# Shaping a nanobody against a DUF370 protein

The target is a DUF370 domain-containing protein from Clostridia: MYLHIGGEMMVPLDKIVLIIDLECGCFEEATKEFLDLALAEKKAFFVGKKERSRSVIITDDHVLYTPISVDTLTKRTHNCYI

The starting binder is a 121-residue nanobody: QVQLVESGGGVVQPGRSLRLSCAASGFTDSIFVEGWYRQAPGKQRELVASIFTPFDHTNYADSVKGRFTISRDNSKNTMYLQMNSLKPEDTAVYYCAKDEDLVYDPDDKYWGQGTQVTVSS

Backbone model:
Amino acid sequence: MYLHIGGEMMVPLDKIVLIIDLECGCFEEATKEFLDLALAEKKAFFVGKKERSRSVIITDDHVLYTPISVDTLTKRTHNCYI
Amino acid sequence: QVQLVESGGGVVQPGRSLRLSCAASGFTDSIFVEGWYRQAPGKQRELVASIFTPFDHTNYADSVKGRFTISRDNSKNTMYLQMNSLKPEDTAVYYCAKDEDLVYDPDDKYWGQGTQVTVSS
Repeated sequence: MYLHIGGEMMVPLDKIVLIIDLECGCFEEATKEFLDLALAEKKAFFVGKKERSRSVIITDDHVLYTPISVDTLTKRTHNCYI
Repeated sequence: QVQLVESGGGVVQPGRSLRLSCAASGFTDSIFVEGWYRQAPGKQRELVASIFTPFDHTNYADSVKGRFTISRDNSKNTMYLQMNSLKPEDTAVYYCAKDEDLVYDPDDKYWGQGTQVTVSS
């Protein structure tokens, strides 16, 4: 079971830890520090332009930024049950 | 300096096989999308196969599924396209491509020079 995150990129559902809405603006300071560290360690990957990112997908080893909204991603994960 | 070099093209009869290679140099990152594209005379360039490295997820054009296999040898920094059961419709210039470091942008890729594949009786 995979989640489509833009382009030809697919993420196995069992690797996803969390999906964060970048547009809500309600980040804990620890969350921001975690994302900054991932970027500094080259564990962050952007689908398209960085300023267009609407969601970030946290996996075990990587963070993946996408222009696809949390609402759309959530519907895709719901539709992938079974 | 970043460079991609294709090899392995040629002229073959229908039903035969070819293996294309793409040797990469100057790249340092482990998260990327890379793949093979082709362009037949008078046609737009189209995706043939791609791989997304964090999860080794492959994607294939419908016209090549079951016949072509993309693979990678990280020790040689080389990507391959194994092309089996070749058809005249597979005739094209084949290019390898790799996205820029940490950012996928379909308009900003590194491209090789291309290798010709011709399938004719």

Residues are numbered sequentially along each chain, without an antibody numbering scheme. All structures and outcomes here are computed predictions, not measurements.

The site centres on the target's strands, where M9, V11, F45 and L64 offer a hydrophobic surface bordered by charged residues. The binder's CDR1 and CDR2 loops rest on this surface, while CDR3 makes backbone hydrogen bonds with target F46 and G48. Each mutant is built on the running best, initially the starting binder, and its changes are kept only where stated.

## 1. P54L and F55M

In CDR2, P54 grazes target H62, and F55 rests against target V11, P12, K15 and L64. In silico, this mutant's affinity falls far below that of the running best. No reliable pose emerges. Losing a flat aromatic ring, a loop-stiffening proline or both could explain the drop.

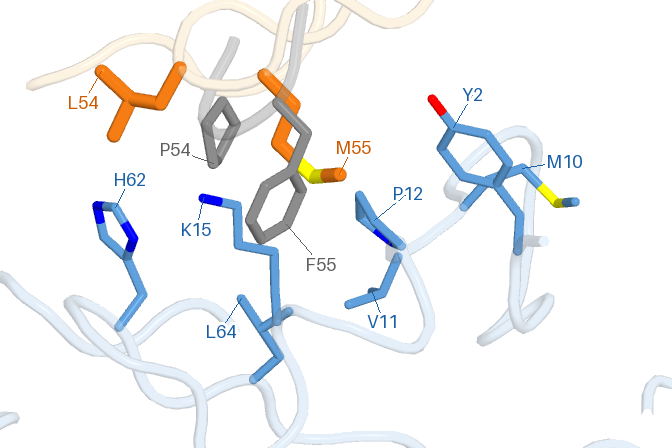
F55M and P54L are overlaid on the earlier pose near target V11, P12 and H62, with old side chains gray, new ones orange and target residues blue. Throughout, dashed lines are the polar contacts of just the one model drawn; the discussion ignores those that don't recur across predictions.

## 2. L102Y and V103S

In CDR3, L102 touches target K42 and pairs its backbone with F46, while V103 brushes target F45, F46, G48 and K50. With these changes, the complex is predicted to form less readily. The new contacts are uncertain, but this stretch may prefer aliphatic side chains to hydroxyl-bearing ones.

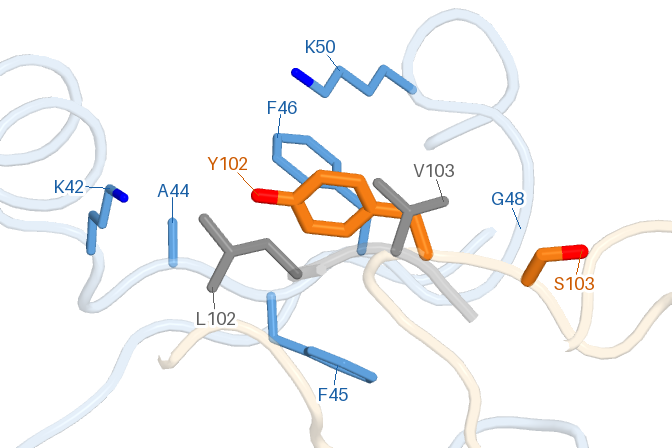
L102Y and V103S are overlaid on the earlier pose beside target K42, F46 and K50.

## 3. I31L, F55I and L102V

I31 in CDR1 contacts target K43, F45 and H62. Binder F55 covers the patch around target V11, and binder L102 meets target K42. The predicted call is much weaker binding. The mutant cannot be placed reliably. All three replacements remain hydrophobic, which suggests that shape matters as well as oiliness.

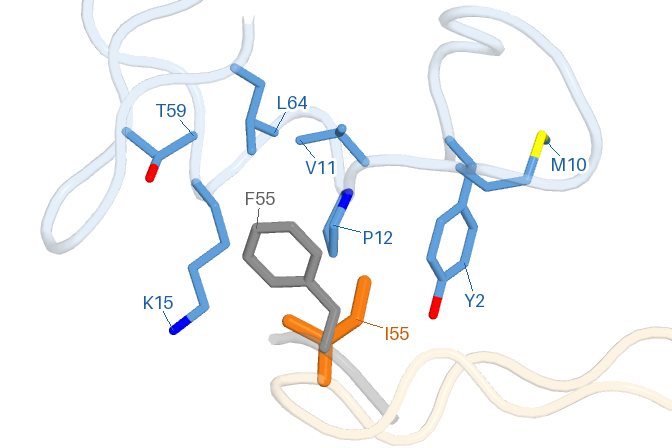
F55I is overlaid on the earlier pose among target V11, P12, K15 and L64.

## 4. D99S and Y104M

In CDR3, D99 has no steady partner, whereas Y104 lies against target G7, M9 and F45 and bonds through its backbone to F46 and G48. Computed affinity declines relative to the running best. The pose is unresolved. Methionine can offer the same backbone bonds, so the missing ring is a plausible cause, though D99S may contribute.

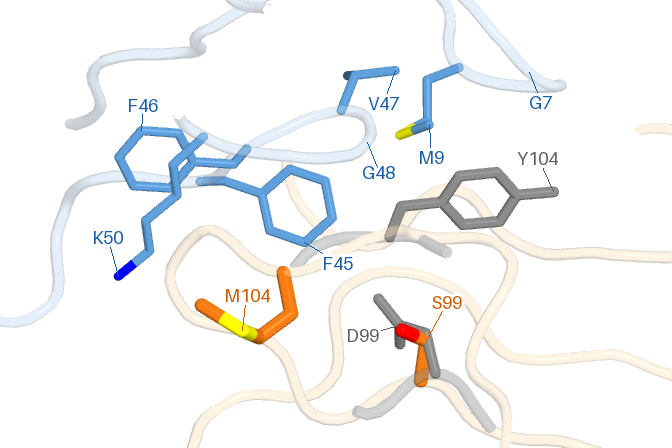
Y104M and D99S are overlaid on the earlier pose near target G7, M9 and F45.

## 5. L102I and Y104A

Both CDR3 residues hydrogen-bond to the backbone of target F46, with side chains reaching target K42 and the M9 region, respectively. If the binder takes these changes, its complex is expected to form less readily. No dependable contacts can be read. Alanine probably leaves the tyrosine's space unfilled, and isoleucine's earlier branch may also fit less well.

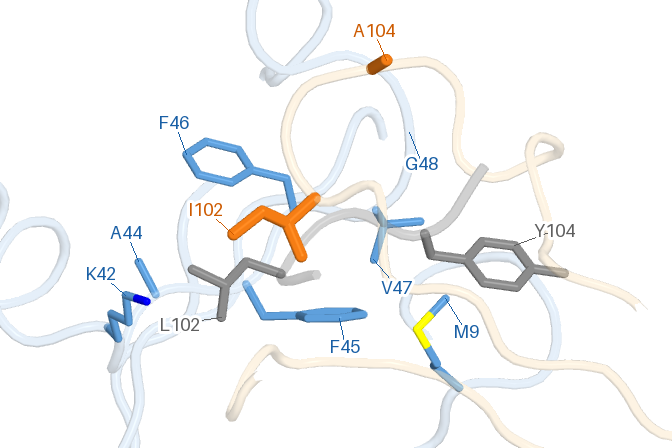
Y104A and L102I are overlaid on the earlier pose by target M9, K42 and F46.

## 6. V33W and F52Q

V33 in CDR1 and F52 in CDR2 both touch target M9, and F52 also meets target F45. The prediction is sharply reduced binding. No clear arrangement results. Tryptophan may crowd a space suited to valine, while glutamine would put a polar amide against the hydrophobic centre.

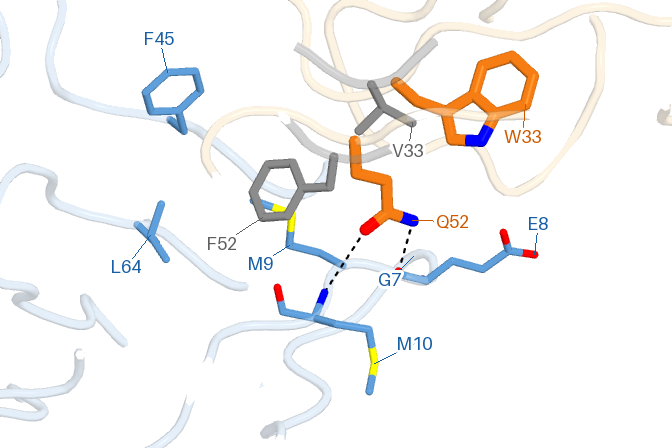
F52Q and V33W are shown with target M9, F45 and L64.

## 7. V33L and D99V

Binder V33 leans on target M9, and D99 in CDR3 makes no lasting contact. Modelled affinity drops below that of the running best. The binder's placement is uncertain. Leucine may be too long for position 33, or replacing the aspartate may alter how CDR3 folds.

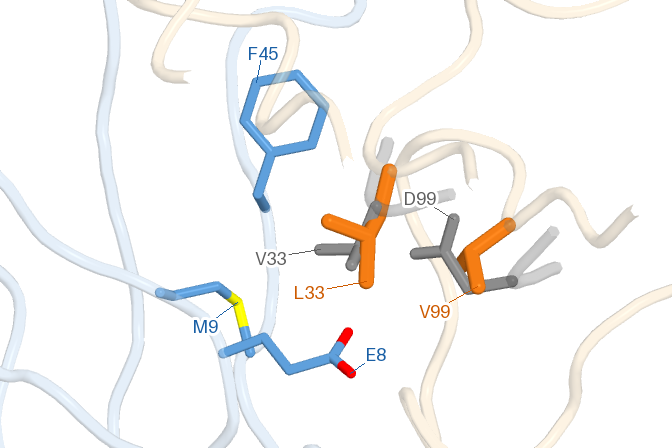
V33L and D99V appear with target E8, M9 and F45.

## 8. H57T and V103S

H57 in CDR2 sits against target Y2 and M10, while V103 in CDR3 skims the surface around target F46. With this pair, the complex is predicted to assemble less readily. There is no trustworthy pose to inspect. V103S also occurs in mutant 2, which casts suspicion on serine, although it is never tested alone.

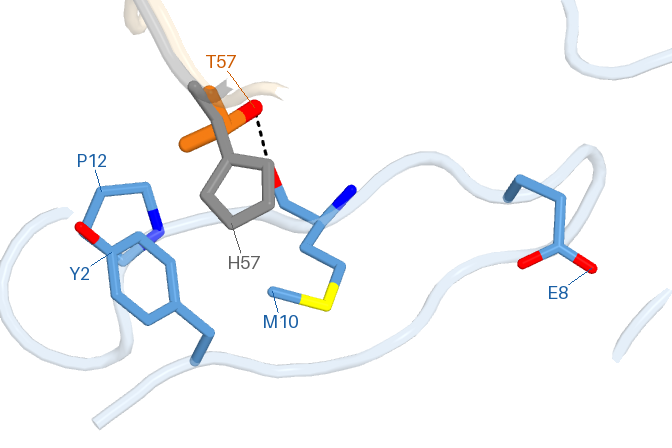
H57T is shown beside target Y2, E8, M10 and P12.

## 9. I31Y and H57K

Binder I31 contacts target K43, F45 and H62, and binder H57 contacts target Y2 and M10. The predicted call is reduced binding. The new side chains cannot be located with confidence. Tyrosine may be too bulky at 31, and a charged lysine may be poorly suited to the surface facing 57.

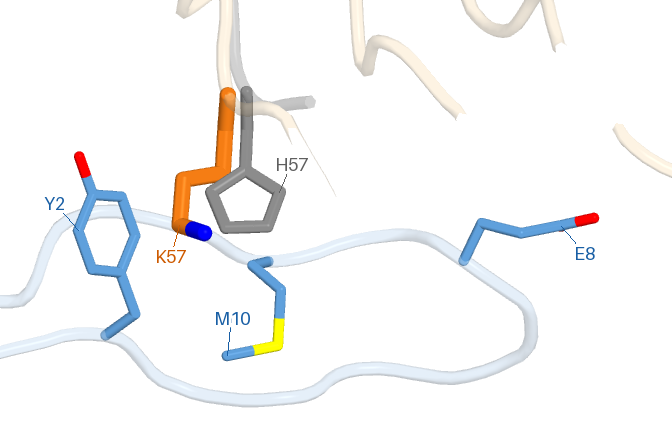
H57K appears next to target Y2, E8 and M10.

## 10. F52W and Y104T

These aromatic residues, one in CDR2 and one in CDR3, converge on target M9 and F45. In silico, affinity declines against the running best. The bound geometry is unclear. Enlarging one ring and removing the other probably spoils their fit around the shared patch.

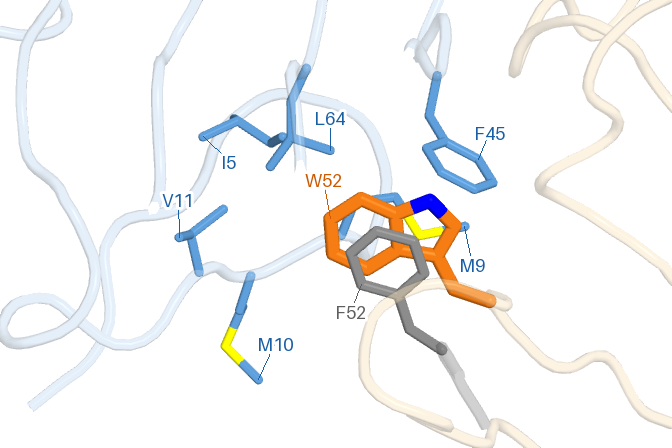
F52W is shown among target I5, M9, F45 and L64.

## 11. H57T, E100R and K109L

Binder H57 rests on target Y2 and M10, while E100 and K109 in CDR3 have no steady target partners. With these changes, the complex is predicted to form far more readily, and this mutant becomes the running best.

T57 keeps the Y2 contact and hydrogen-bonds to the backbone of target M10, a role that suits a short hydroxyl-bearing side chain. In CDR1, F32 takes over from I31 on target F45 and H62, and V33 also reaches F45. The new bond may help, but H57T also appears in the less favorable mutant 8. Either V103S masks its benefit there, or the CDR3 changes contribute indirectly here.

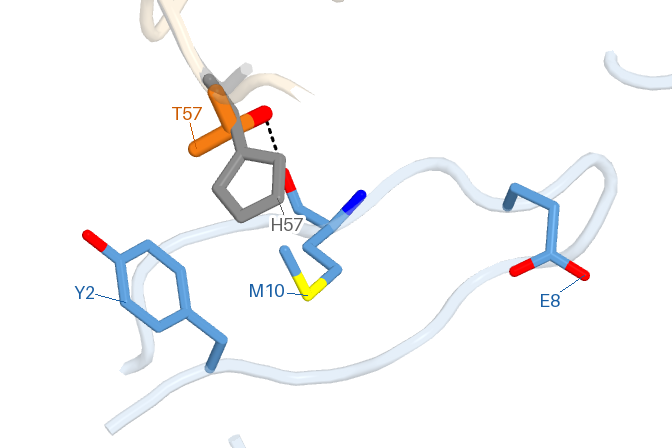
H57T is shown with target Y2, E8 and M10.

## 12. F52K and V103F

Binder F52 now nestles among target I5, M9, M10, F45 and L64, and binder V103 lies against target F46 and K50. The prediction is a large loss of binding. No convincing pose remains. Burying lysine's charge among hydrophobic groups is probably costly, and phenylalanine may overfill position 103.

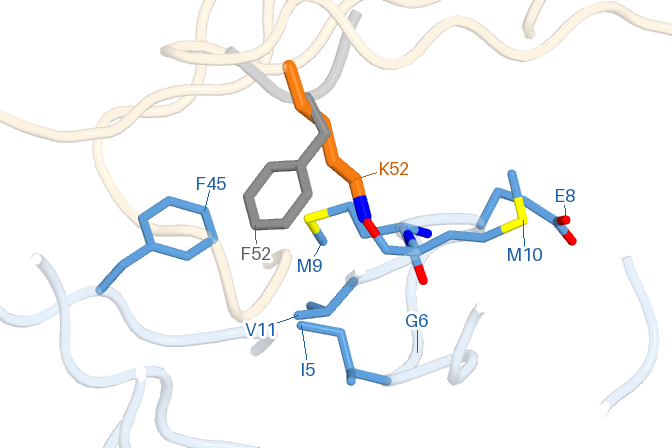
F52K is overlaid on the earlier pose among target I5, M9, M10 and F45.

## 13. F32E and N59K

F32 in CDR1 touches target F45 and H62, and N59 in CDR2 touches target E8. Computed affinity improves over the running best, so both changes carry forward.

E32 only grazes F45, but binder I31 returns to target F45 and H62, and binder S30 gains a hydrogen bond to H62. A salt bridge between binder D29 and target K42 is lost. K59 contacts E8 with no salt bridge evident. The rearranged CDR1 may fit better, or lysine may suit the nearby negative charge; this pair cannot separate the two.

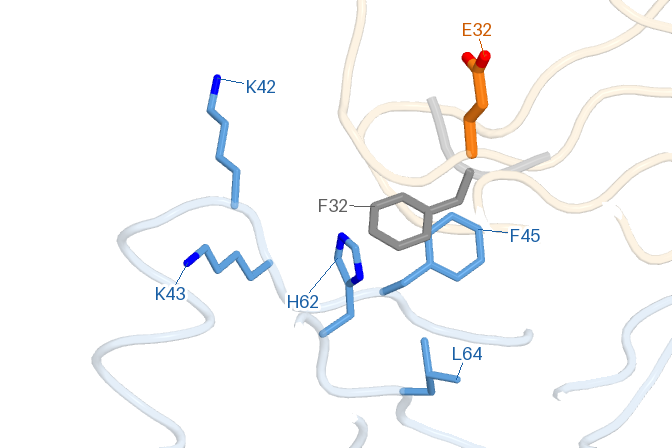
F32E appears near target K42, F45 and H62.

## 14. I31M and V103W

Binder I31 sits on target F45 and H62, and binder V103 on target F46 and K50. With these larger side chains, the complex is expected to form far less readily.

Both keep their partners, while M31 adds target L64 and W103 hydrogen-bonds to the backbone of target G48. Elsewhere, however, binder P54, F55 and D105 lose their respective contacts with target H62, L64 and G48. The added bulk seems to win local contacts at the expense of the overall fit.

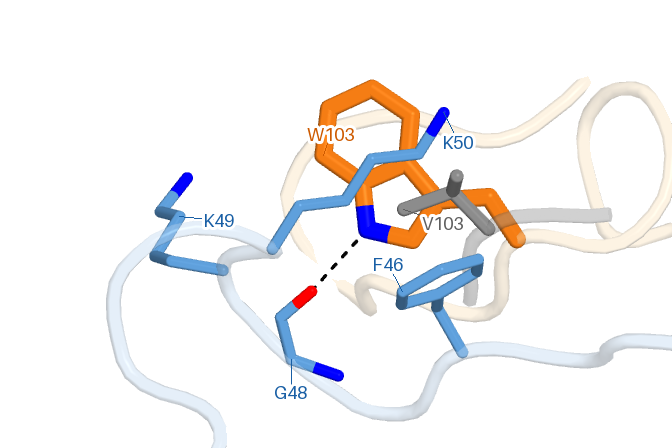
V103W is shown against target F46, G48, K49 and K50.

## 15. F52Y, F55L and L102I

Binder F52 contacts target M9, F45 and L64, and binder F55 covers the adjoining V11 patch. L102 in CDR3 meets target K42, F45 and the F46 backbone. The predicted call is greatly weakened binding. The contacts are unresolved, but an added hydroxyl, a lost ring and a shifted branch could each disturb close hydrophobic packing.

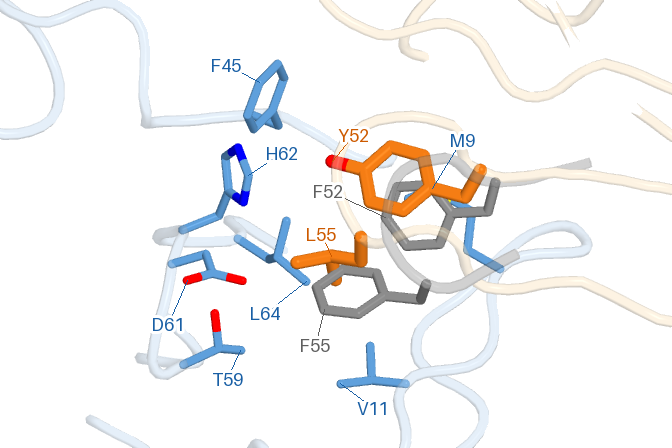
F55L and F52Y appear with target M9, V11, F45 and L64.

## 16. P54L and V103Y

P54 in CDR2 now rests on target H62, and V103 in CDR3 on target F46 and K50. Modelled affinity falls steeply relative to the running best. The pose is unreliable. As in mutants 12 and 14, an aromatic residue at 103 accompanies a large loss, suggesting limited room, though removing the proline may also matter.

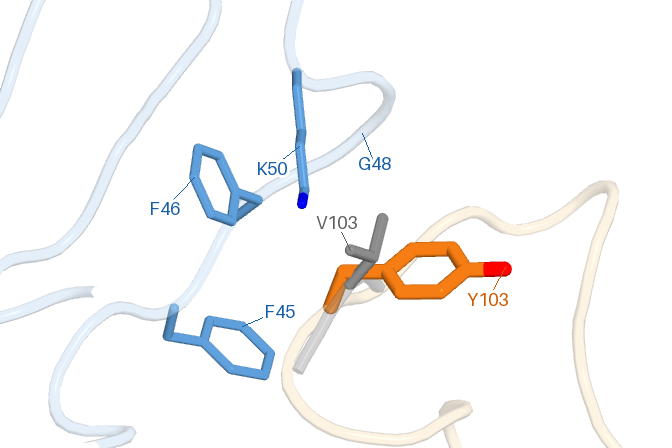
V103Y is shown near target F45, F46, G48 and K50.

## 17. F52Y and K59Q

In CDR2, F52 lies against target M9, F45 and L64, and K59 against target E8. If the binder takes both changes, its complex is predicted to form much less readily. No firm placement emerges. Tyrosine is shared with mutant 15, hinting that the hydrophobic centre tolerates a hydroxyl poorly, although K59Q cannot be excluded.

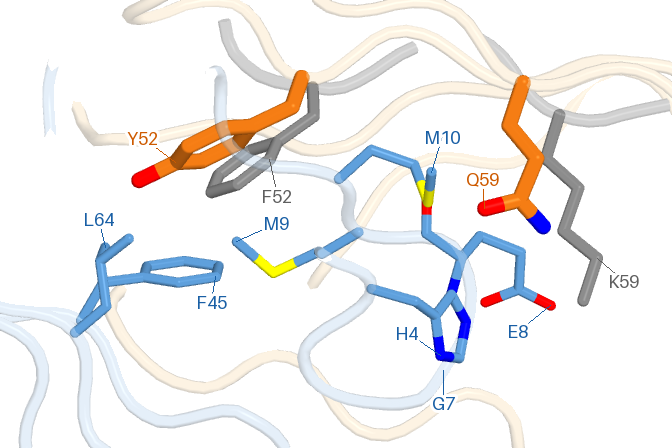
F52Y and K59Q appear with target E8, M9, F45 and L64.

## 18. E34M and K59N

E34 in CDR1 has no stable target contact, while binder K59, which reverts here to asparagine, touches target E8. The prediction is enhanced binding, and both changes are kept. N59 still touches E8, and M34 gains no steady partner, so the contacts do not explain the result. An indirect effect of methionine on the loops is possible.

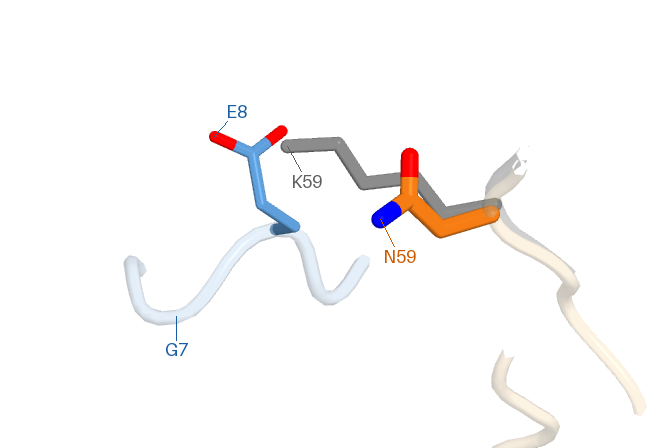
K59N is shown beside target G7 and E8.

## What this target wants from a binder

The best design overall is mutant 18: QVQLVESGGGVVQPGRSLRLSCAASGFTDSIEVMGWYRQAPGKQRELVASIFTPFDTTNYADSVKGRFTISRDNSKNTMYLQMNSLKPEDTAVYYCAKDRDLVYDPDDLYWGQGTQVTVSS

It carries F32E, E34M, H57T, E100R and K109L, and its predicted binding is far better than the starting binder's.

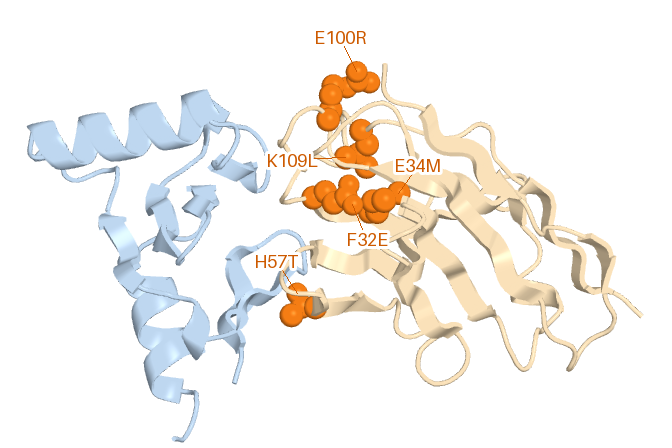
The whole final complex shows the target in pale blue and the binder in pale orange, with side chains that differ from the start as orange spheres.

The predictions favor an aromatic core on the binder: F52 and Y104 against target M9 and F45, and F55 against target V11, P12, K15 and L64. Around it, they favor modestly sized nonpolar residues, namely I31, V33, P54, L102 and V103.

Polar contacts complete the modelled interface. The backbones of binder L102 and Y104 pair with target F46, and Y104 also with G48. Small hydroxyl-bearing residues suit the edges, where binder T57 bonds to the target M10 backbone and binder S30 to target H62. The binder's acidic D105 and D107 form salt bridges with target K49.

The predictions disfavor polar, charged or larger residues at binder position 52, loss of the rings at 54, 55 or 104, extra bulk at 31 or 33, reshaping of L102, and serine or aromatics at 103. Because every mutant combines changes, these preferences are inferences. The predicted gains all come from keeping the hydrophobic core intact while adjusting the residues around it.